The binder covered a largely hydrophobic surface on D-aminoacyl-tRNA deacylase from Ruegeria pomeroyi, centred on the strand near the target's C terminus and extending to nearby loops and helices. All structures and binding outcomes described here were predicted, not measured.

Target sequence: MRALIQRVSHASVTVDGVVVGQTGPGLLVLVCAMAGDGEAQADQLAAKIARLRIFKDEAGKMNRSVLDIGGAALVVSQFTLAADTRSGNRPGFSSAAPPAEGERIYEYFAAQLAAQGVPVETGRFGADMKVELLNDGPVTIWMDI

Starting minibinder, 70 residues: GKVRIPLPFRYKGENRTVTLDVPMPEDEDSKDKVIVLLGEPDYDEETDTVDIPVFVVDEDEVNDVLNEYS

A model of the two together, with the target as the first chain:
């Protein structure tokens, strides 16, 4: 399961001119379920993202997680995380999960991140989403679980 | 091997995406690595290229990299 995580002061996702999800200070999380991913990969990814120390403490050091700052997350599906890696010079073959399985694992991941104690809003799976953000840094993290 | 990362950024008020090729070890250790991208992408529209500091580190080193380079 792949994620591109951005530290944001705010983010929103718009479908057909309507905001369907947003967050204040916290994270924009772009995710893609890969072929063969299950709940175990989603559980691990949610736990790692919730504990990722990329926020400043009172001394200005990166010692705080999104949980520690009381921050939120906007979770958005991004299948291009799989397509770009498939087009590379990689050994073997990797692909995104089939759409129904991909949607199930995406929804499960968002629920698990919320179960960690992070307020979560989501985009709309499979929609033509327009994402707006202010990256706070910028700081961008890529993970493959 | 290489990891391809679609990096969204803003340029002249518009959203753009550039694909970064990040060198990665091809062995088992590469699956435990995290990729950190820091700062504004330095986009050159004449060459359609971007410069950005990239760090390939263990998960428990992410905050150390951020503290040193941000």
């Amino acid at each position: 399961m792949r994620a591109l995580i951005q530290r944001v002061s705010h983010a929103s996702v718009t479908v057909d001119g309507v905001v369907v999800g947003q967050t204040g200070p916290g994270l924009l999380v772009l995710v893609c379920a890969m072929a063969g991913d299950g709940e175990a990969q989603a559980d691990q990814l949610a736990a790692k993202i919730a504990r990722l120390r990329i926020f400043k403490d009172e001394a200005g050091k990166m010692n705080r997680s999104v949980l520690d700052i009381g921050g939120a997350a906007l979770v958005v599906s991004q299948f291009t995380l799989a397509a770009d890696t498939r087009s590379g010079n990689r050994p073997g073959f990797s692909s995104a999960a089939p759409p129904a399985e991909g949607e199930r694992i995406y929804e499960y991941f968002a629920a698990q991140l919320a179960a960690q104690g992070v307020p979560v809003e989501t985009g709309r799976f499979g929609a033509d989403m327009k994402v707006e953000l202010l990256n706070d840094g910028p700081v961008t993290i890529w993970m493959d679980i | 091997g290489k990891v391809r990362i679609p990096l969204p950024f803003r340029y002249k008020g518009e959203n753009r995406t550039v694909t970064l090729d990040v060198p990665m070890p091809e062995d088992e250790d590469s699956k435990d690595k995290v990729i950190v991208l820091l700062g504004e992408p330095d986009y050159d529209e004449e060459t359609d290229t971007v410069d950005i500091p990239v760090f390939v580190v263990d998960e428990d080193e992410v905050n150390d990299v951020l503290n040193e380079y941000s």

The binder's third strand and the following loop formed backbone hydrogen bonds with target Trp142, Thr140 and Pro138. Its first strand lay against target Trp142 and Leu81, and its helix ran past target Lys48, Arg53 and Met62. Each candidate was made by editing the template, meaning the best binder so far, and was compared with it.

N67S replaced a helix asparagine that touched target Lys61 and Met62 and hydrogen-bonded to the Met62 backbone. The candidate was predicted to match the template and was set aside. Serine lost the packing but kept the bond, which may have been sufficient.

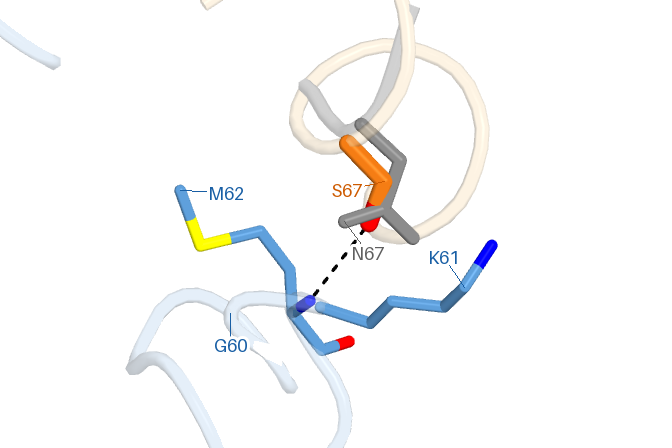
N67S beside target Gly60, Lys61 and Met62, with the old side chain gray, the new one orange and target residues blue. Dashes in these pictures mark polar contacts in a single prediction; the discussion ignores those that don't recur across predictions.

K2V+S30N+V50P changed first-strand, loop and fifth-strand residues that had no stable target contact. The predicted effect was neither stronger nor weaker binding, so the template stayed. Val2 only grazed target Thr85, and the others remained unengaged.

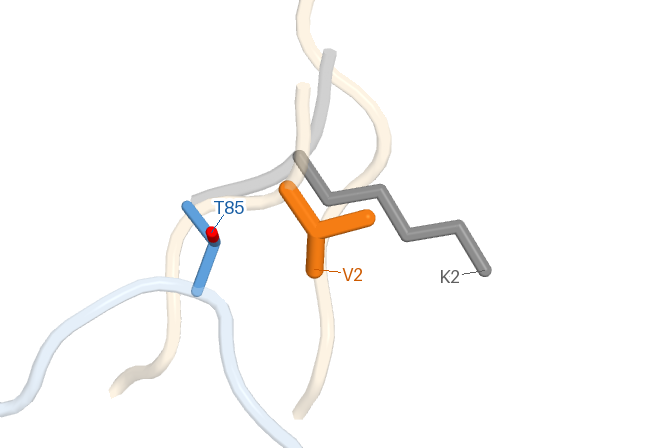
K2V beside target Thr85.

V3W enlarged a first-strand valine resting on target Trp142. Modelled in complex, the variant seemed no different as a binder and was not kept. Tryptophan retained that contact and hydrogen-bonded to target Asp144, showing that an added contact need not improve a prediction.

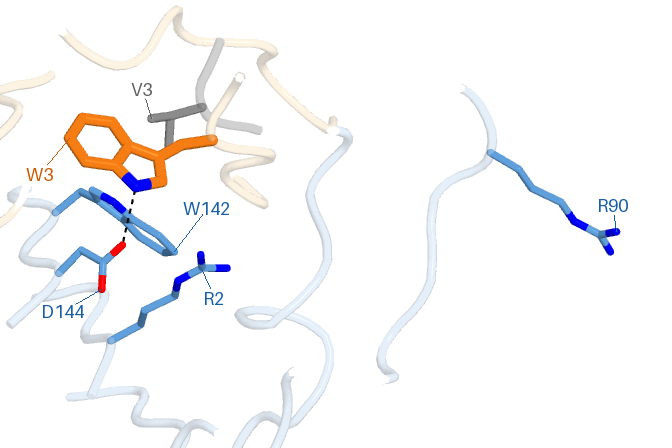
V3W among target Arg2, Arg90, Trp142 and Asp144.

G39W replaced the loop glycine whose backbone bonded to that of target Pro138. Against the target, this made for a worse predicted binder. The bond disappeared and tryptophan merely brushed Pro138. Having no side chain probably let glycine bring the backbones together.

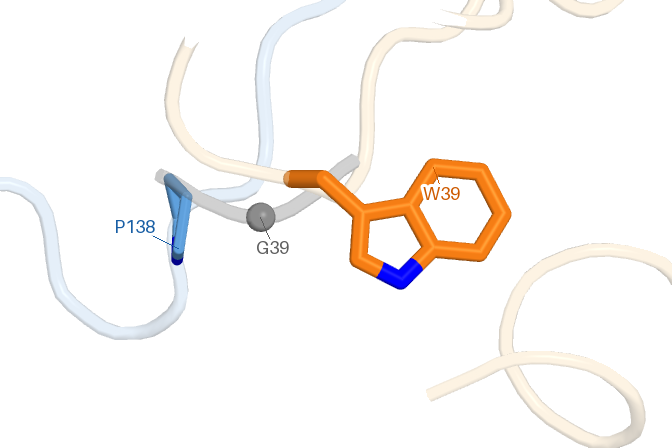
G39W beside target Pro138.

P6F replaced the first-strand proline lying against target Leu81. In the model, this candidate probably held the target less well than the template did. Phenylalanine met target Thr80 and Ala83 instead, perhaps being too large for the proline's place.

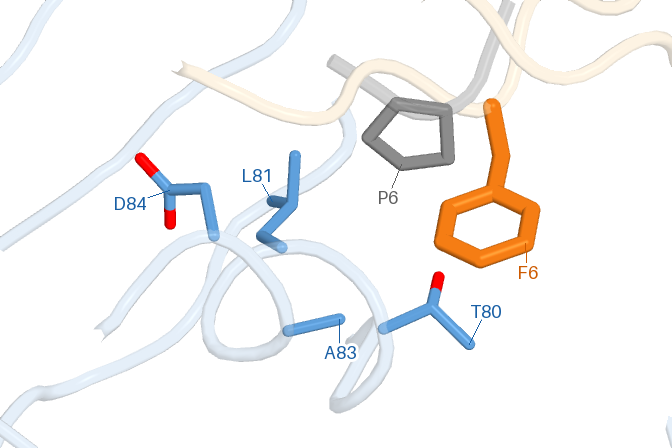
P6F among target Thr80, Leu81, Ala83 and Asp84.

R4P+L38D+N63L altered first-strand Arg4, which skimmed target Asp84 and Thr85; third-strand Leu38, which skimmed target Pro138 and Val139; and helix Asn63, which touched target Arg53 and Met62 and bonded to the latter's backbone. In a word, the prediction was worse. Pro4 met target Ala83, Asp38 remained in light contact, and Leu63 kept the packing without the bond. Losing that bond or placing a charge beside nonpolar residues could have been responsible, but neither was isolated.

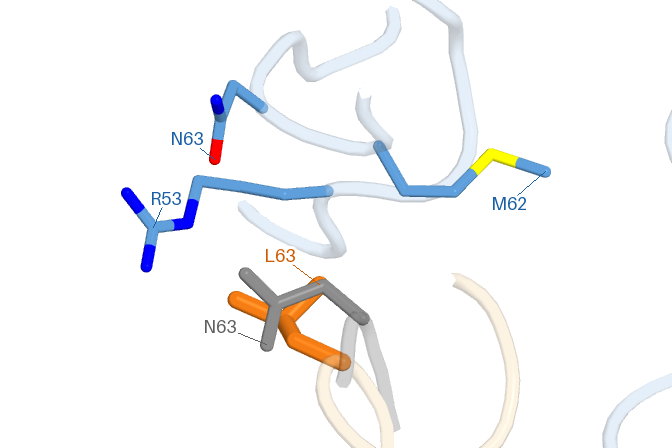
Binder edit N63L beside target Arg53, Met62 and Asn63.

K2T+P8M+E14K changed first-strand Pro8, in faint contact with target Leu4 and Gln6, and the unengaged strand residues Lys2 and Glu14. This candidate was predicted to outbind the template and replaced it. The Met8 backbone bonded to target Gln6 and Asn135, while the residue nestled against target Leu30, Val131 and Leu133. Thr2 grazed target Thr85, and Lys14 stayed free. Methionine offers a backbone NH and a long nonpolar side chain, both absent in proline, so it plausibly contributed, although the gain belonged to the edits together.

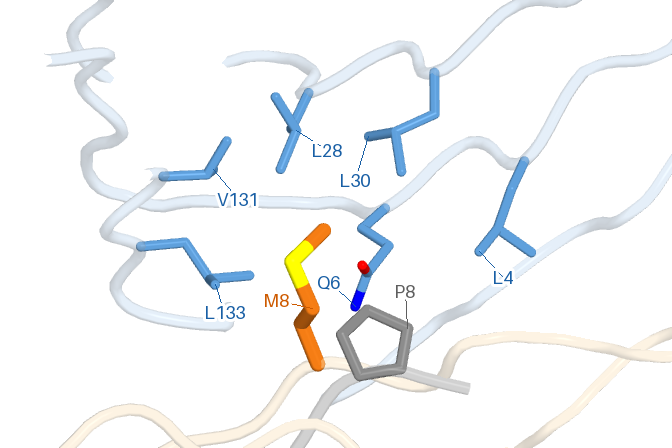
P8M among target Leu4, Gln6, Leu28, Leu30, Val131 and Leu133.

R4P, now alone, replaced an arginine that leaned on target Thr85 in the new template. The expected effect on binding was negligible, and arginine stayed. Proline touched target Ala83 and Thr85, though binder Met8 lost its bond to target Gln6. This tolerance hinted that L38D or N63L had caused the earlier setback.

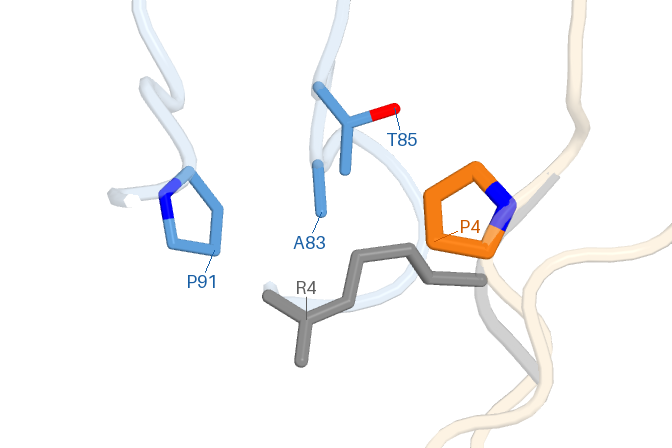
R4P beside target Ala83, Thr85 and Pro91.

P6L replaced the proline now seated against target Leu4 and Leu81. The modelled variant appeared to be a far weaker binder. Leucine only brushed target Leu4, Gln78 and Thr80, and the bond from binder Met8 to target Gln6 vanished. Both replacements for Pro6 lost target Leu81, suggesting that a compact, rigid ring suited this spot.

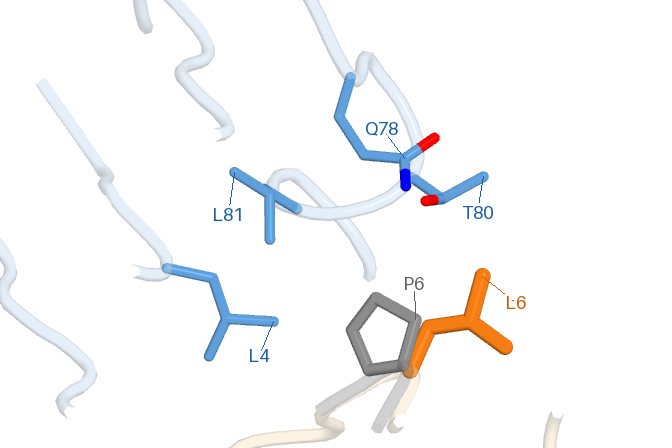
P6L among target Leu4, Gln78, Thr80 and Leu81.

I52V shortened a loop residue with no lasting target contact. It made for a slightly better predicted binder and was carried forward. Valine was equally unengaged, so the contacts did not explain the gain.

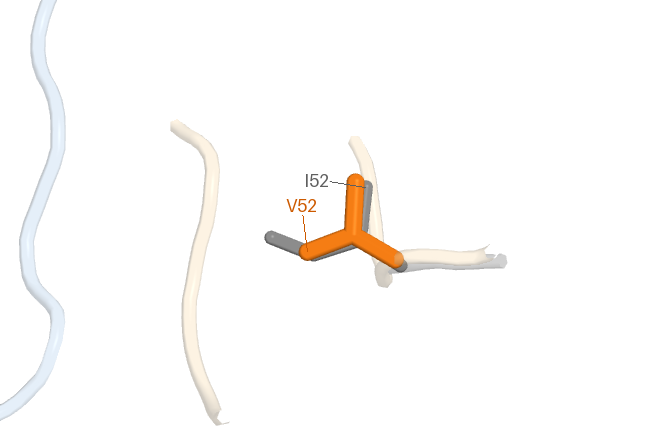
I52V, with no target residue near enough to show.

V3I added a carbon to the valine against target Trp142. The candidate was expected to stick as well as the template, which remained in place. Isoleucine kept the same partner, and as with tryptophan, extra bulk apparently offered nothing.

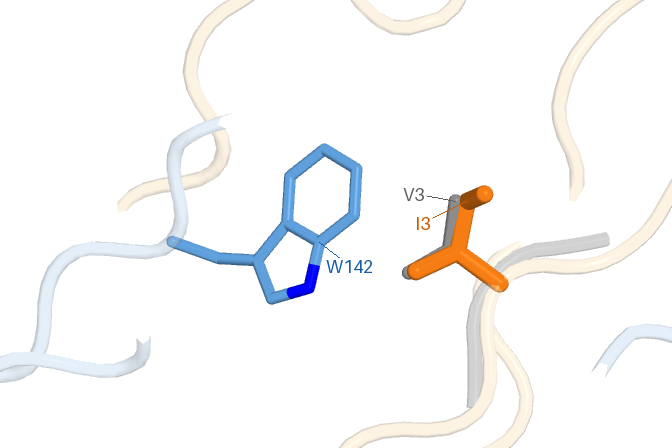
V3I beside target Trp142.

M8L replaced the methionine that bonded to target Gln6 and touched target Leu30, Val131 and Leu133. The computed verdict, in a word, was worse. Leucine preserved these contacts except for Leu30, suggesting that a shorter, branched side chain fitted the patch less well.

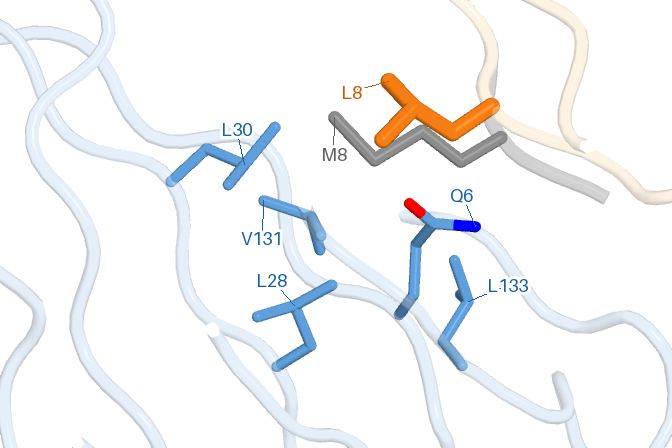
M8L among target Gln6, Leu28, Leu30, Val131 and Leu133.

N15L+V34M+N67V changed second-strand Asn15, which touched target Glu132 and bonded to the target Leu133 backbone; third-strand Val34, which skimmed target Ile141 to Met143; and Asn67, bonded to the target Met62 backbone. The candidate was predicted to underperform the template. Leu15 rested on target Leu133 and Met34 on target Met143, while Val67 lost contact. The new packing may not have repaid the loss of the asparagines' hydrogen bonds.

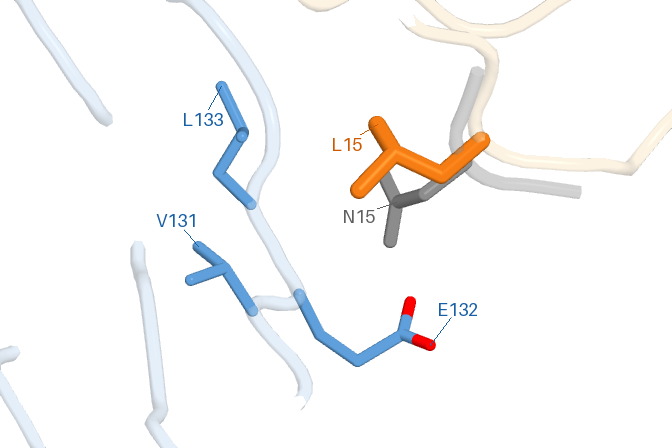
N15L beside target Val131, Glu132 and Leu133.

N63Q lengthened a helix asparagine whose remaining contact was a bond to the target Met62 backbone. The predicted effect was slightly stronger binding, and the edit joined the template. Glutamine kept that bond, lay against target Arg53 and bonded to its backbone too, presumably because the amide reached farther.

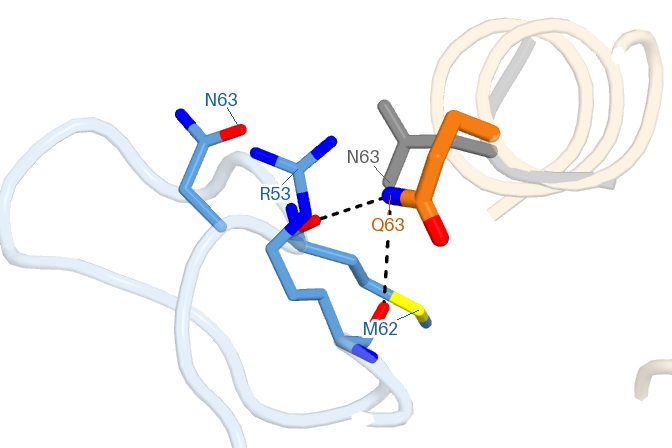
Binder edit N63Q beside target Arg53, Met62 and Asn63.

Y11W+D51K+P53K altered residues in the first, fifth and sixth strands, none in persistent contact with the target. Modelled in complex, the variant seemed a slightly stronger binder and became the template. The new residues also stayed off the interface, leaving the gain unexplained.

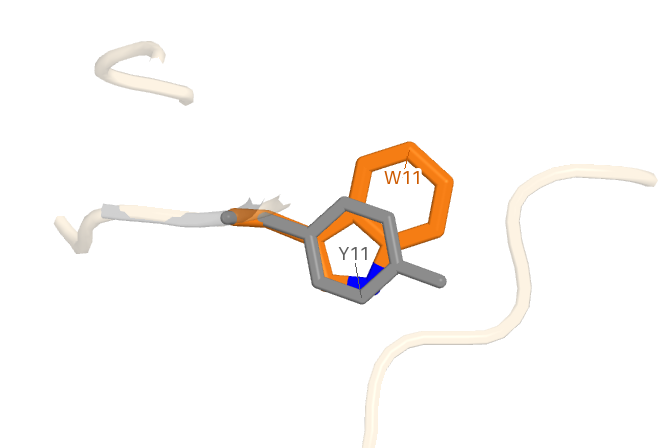
Y11W, with no target residue close enough to appear.

R4H+M8A+N67W replaced Arg4, against target Ala83; Met8, bonded to target Gln6 and touching Val131 and Leu133; and Asn67, bonded to the target Met62 backbone. Together they made for a worse predicted binder. His4 added a bond to target Thr85, and Trp67 kept the Met62 bond while adding another to target Asn63, but Ala8 scarcely reached target Gln6 and Leu133. Vacating that hydrophobic patch was a plausible cause, consistent with M8L, though not isolated here.

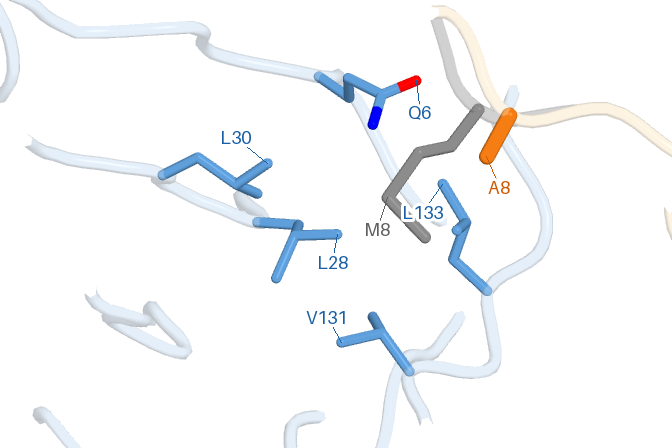
M8A among target Gln6, Leu28, Leu30, Val131 and Leu133.

P23E+E28V+V50A changed second-strand, loop and fifth-strand residues without regular target partners. The candidate was expected to stick better than the template, and all three edits were kept. None of the new residues engaged the target, so direct contacts offered no explanation.

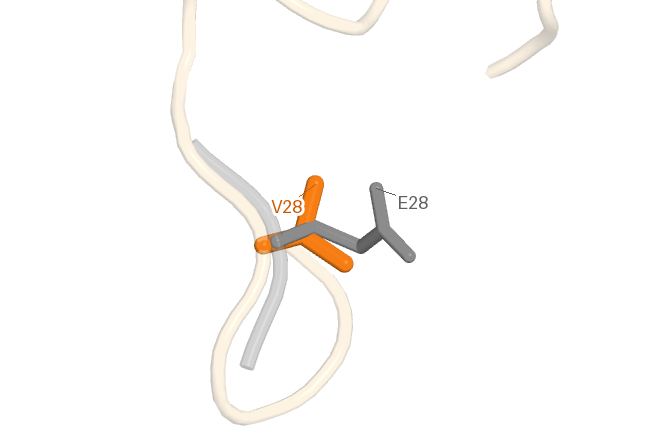
E28V, with no target residue within drawing range.

That candidate was the best overall, carrying K2T+P8M+Y11W+E14K+P23E+E28V+V50A+D51K+I52V+P53K+N63Q. It was predicted to bind far better than the starting design, with a confidently modelled interface.

Final sequence: GTVRIPLMFRWKGKNRTVTLDVEMPEDVDSKDKVIVLLGEPDYDEETDTAKVKVFVVDEDEVQDVLNEYS

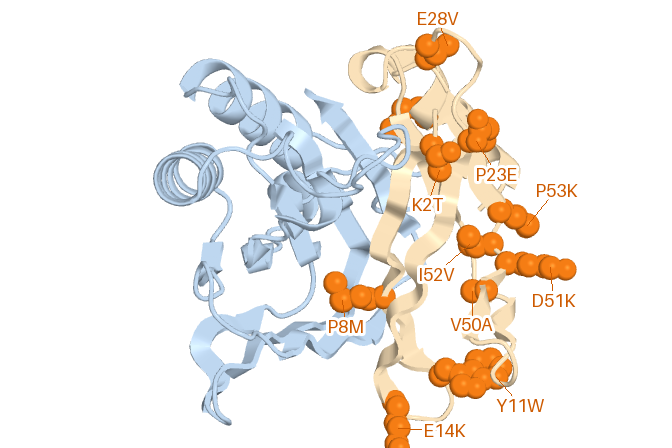
The final complex, with the target pale blue, the binder pale orange and side chains that differ from the start as orange spheres.

For this target, the predictions favored a binder that paired its backbone at Ile35, Leu37 and Gly39 with target Trp142, Thr140 and Pro138. On the binder's first strand, they favored nonpolar residues at positions 3 and 5 against target Trp142, with valine sufficient at 3; proline at 6 against target Leu4 and Leu81; and a long, flexible methionine at 8, reaching target Leu30, Val131 and Leu133 while its backbone bonded to target Gln6. Around this core, they favored side chains able to hydrogen-bond to the target backbone: binder Asn15 to Leu133, Gln63 to Arg53 and Met62, and asparagine or serine at 67 to Met62.

The models argued against bulk at binder positions 6 and 39, shorter side chains at 8 and, less certainly because those edits came in groups, aliphatic replacements at 15, 63 and 67 or a negative charge at 38. They also favored several edits away from the interface, for reasons the contacts did not reveal.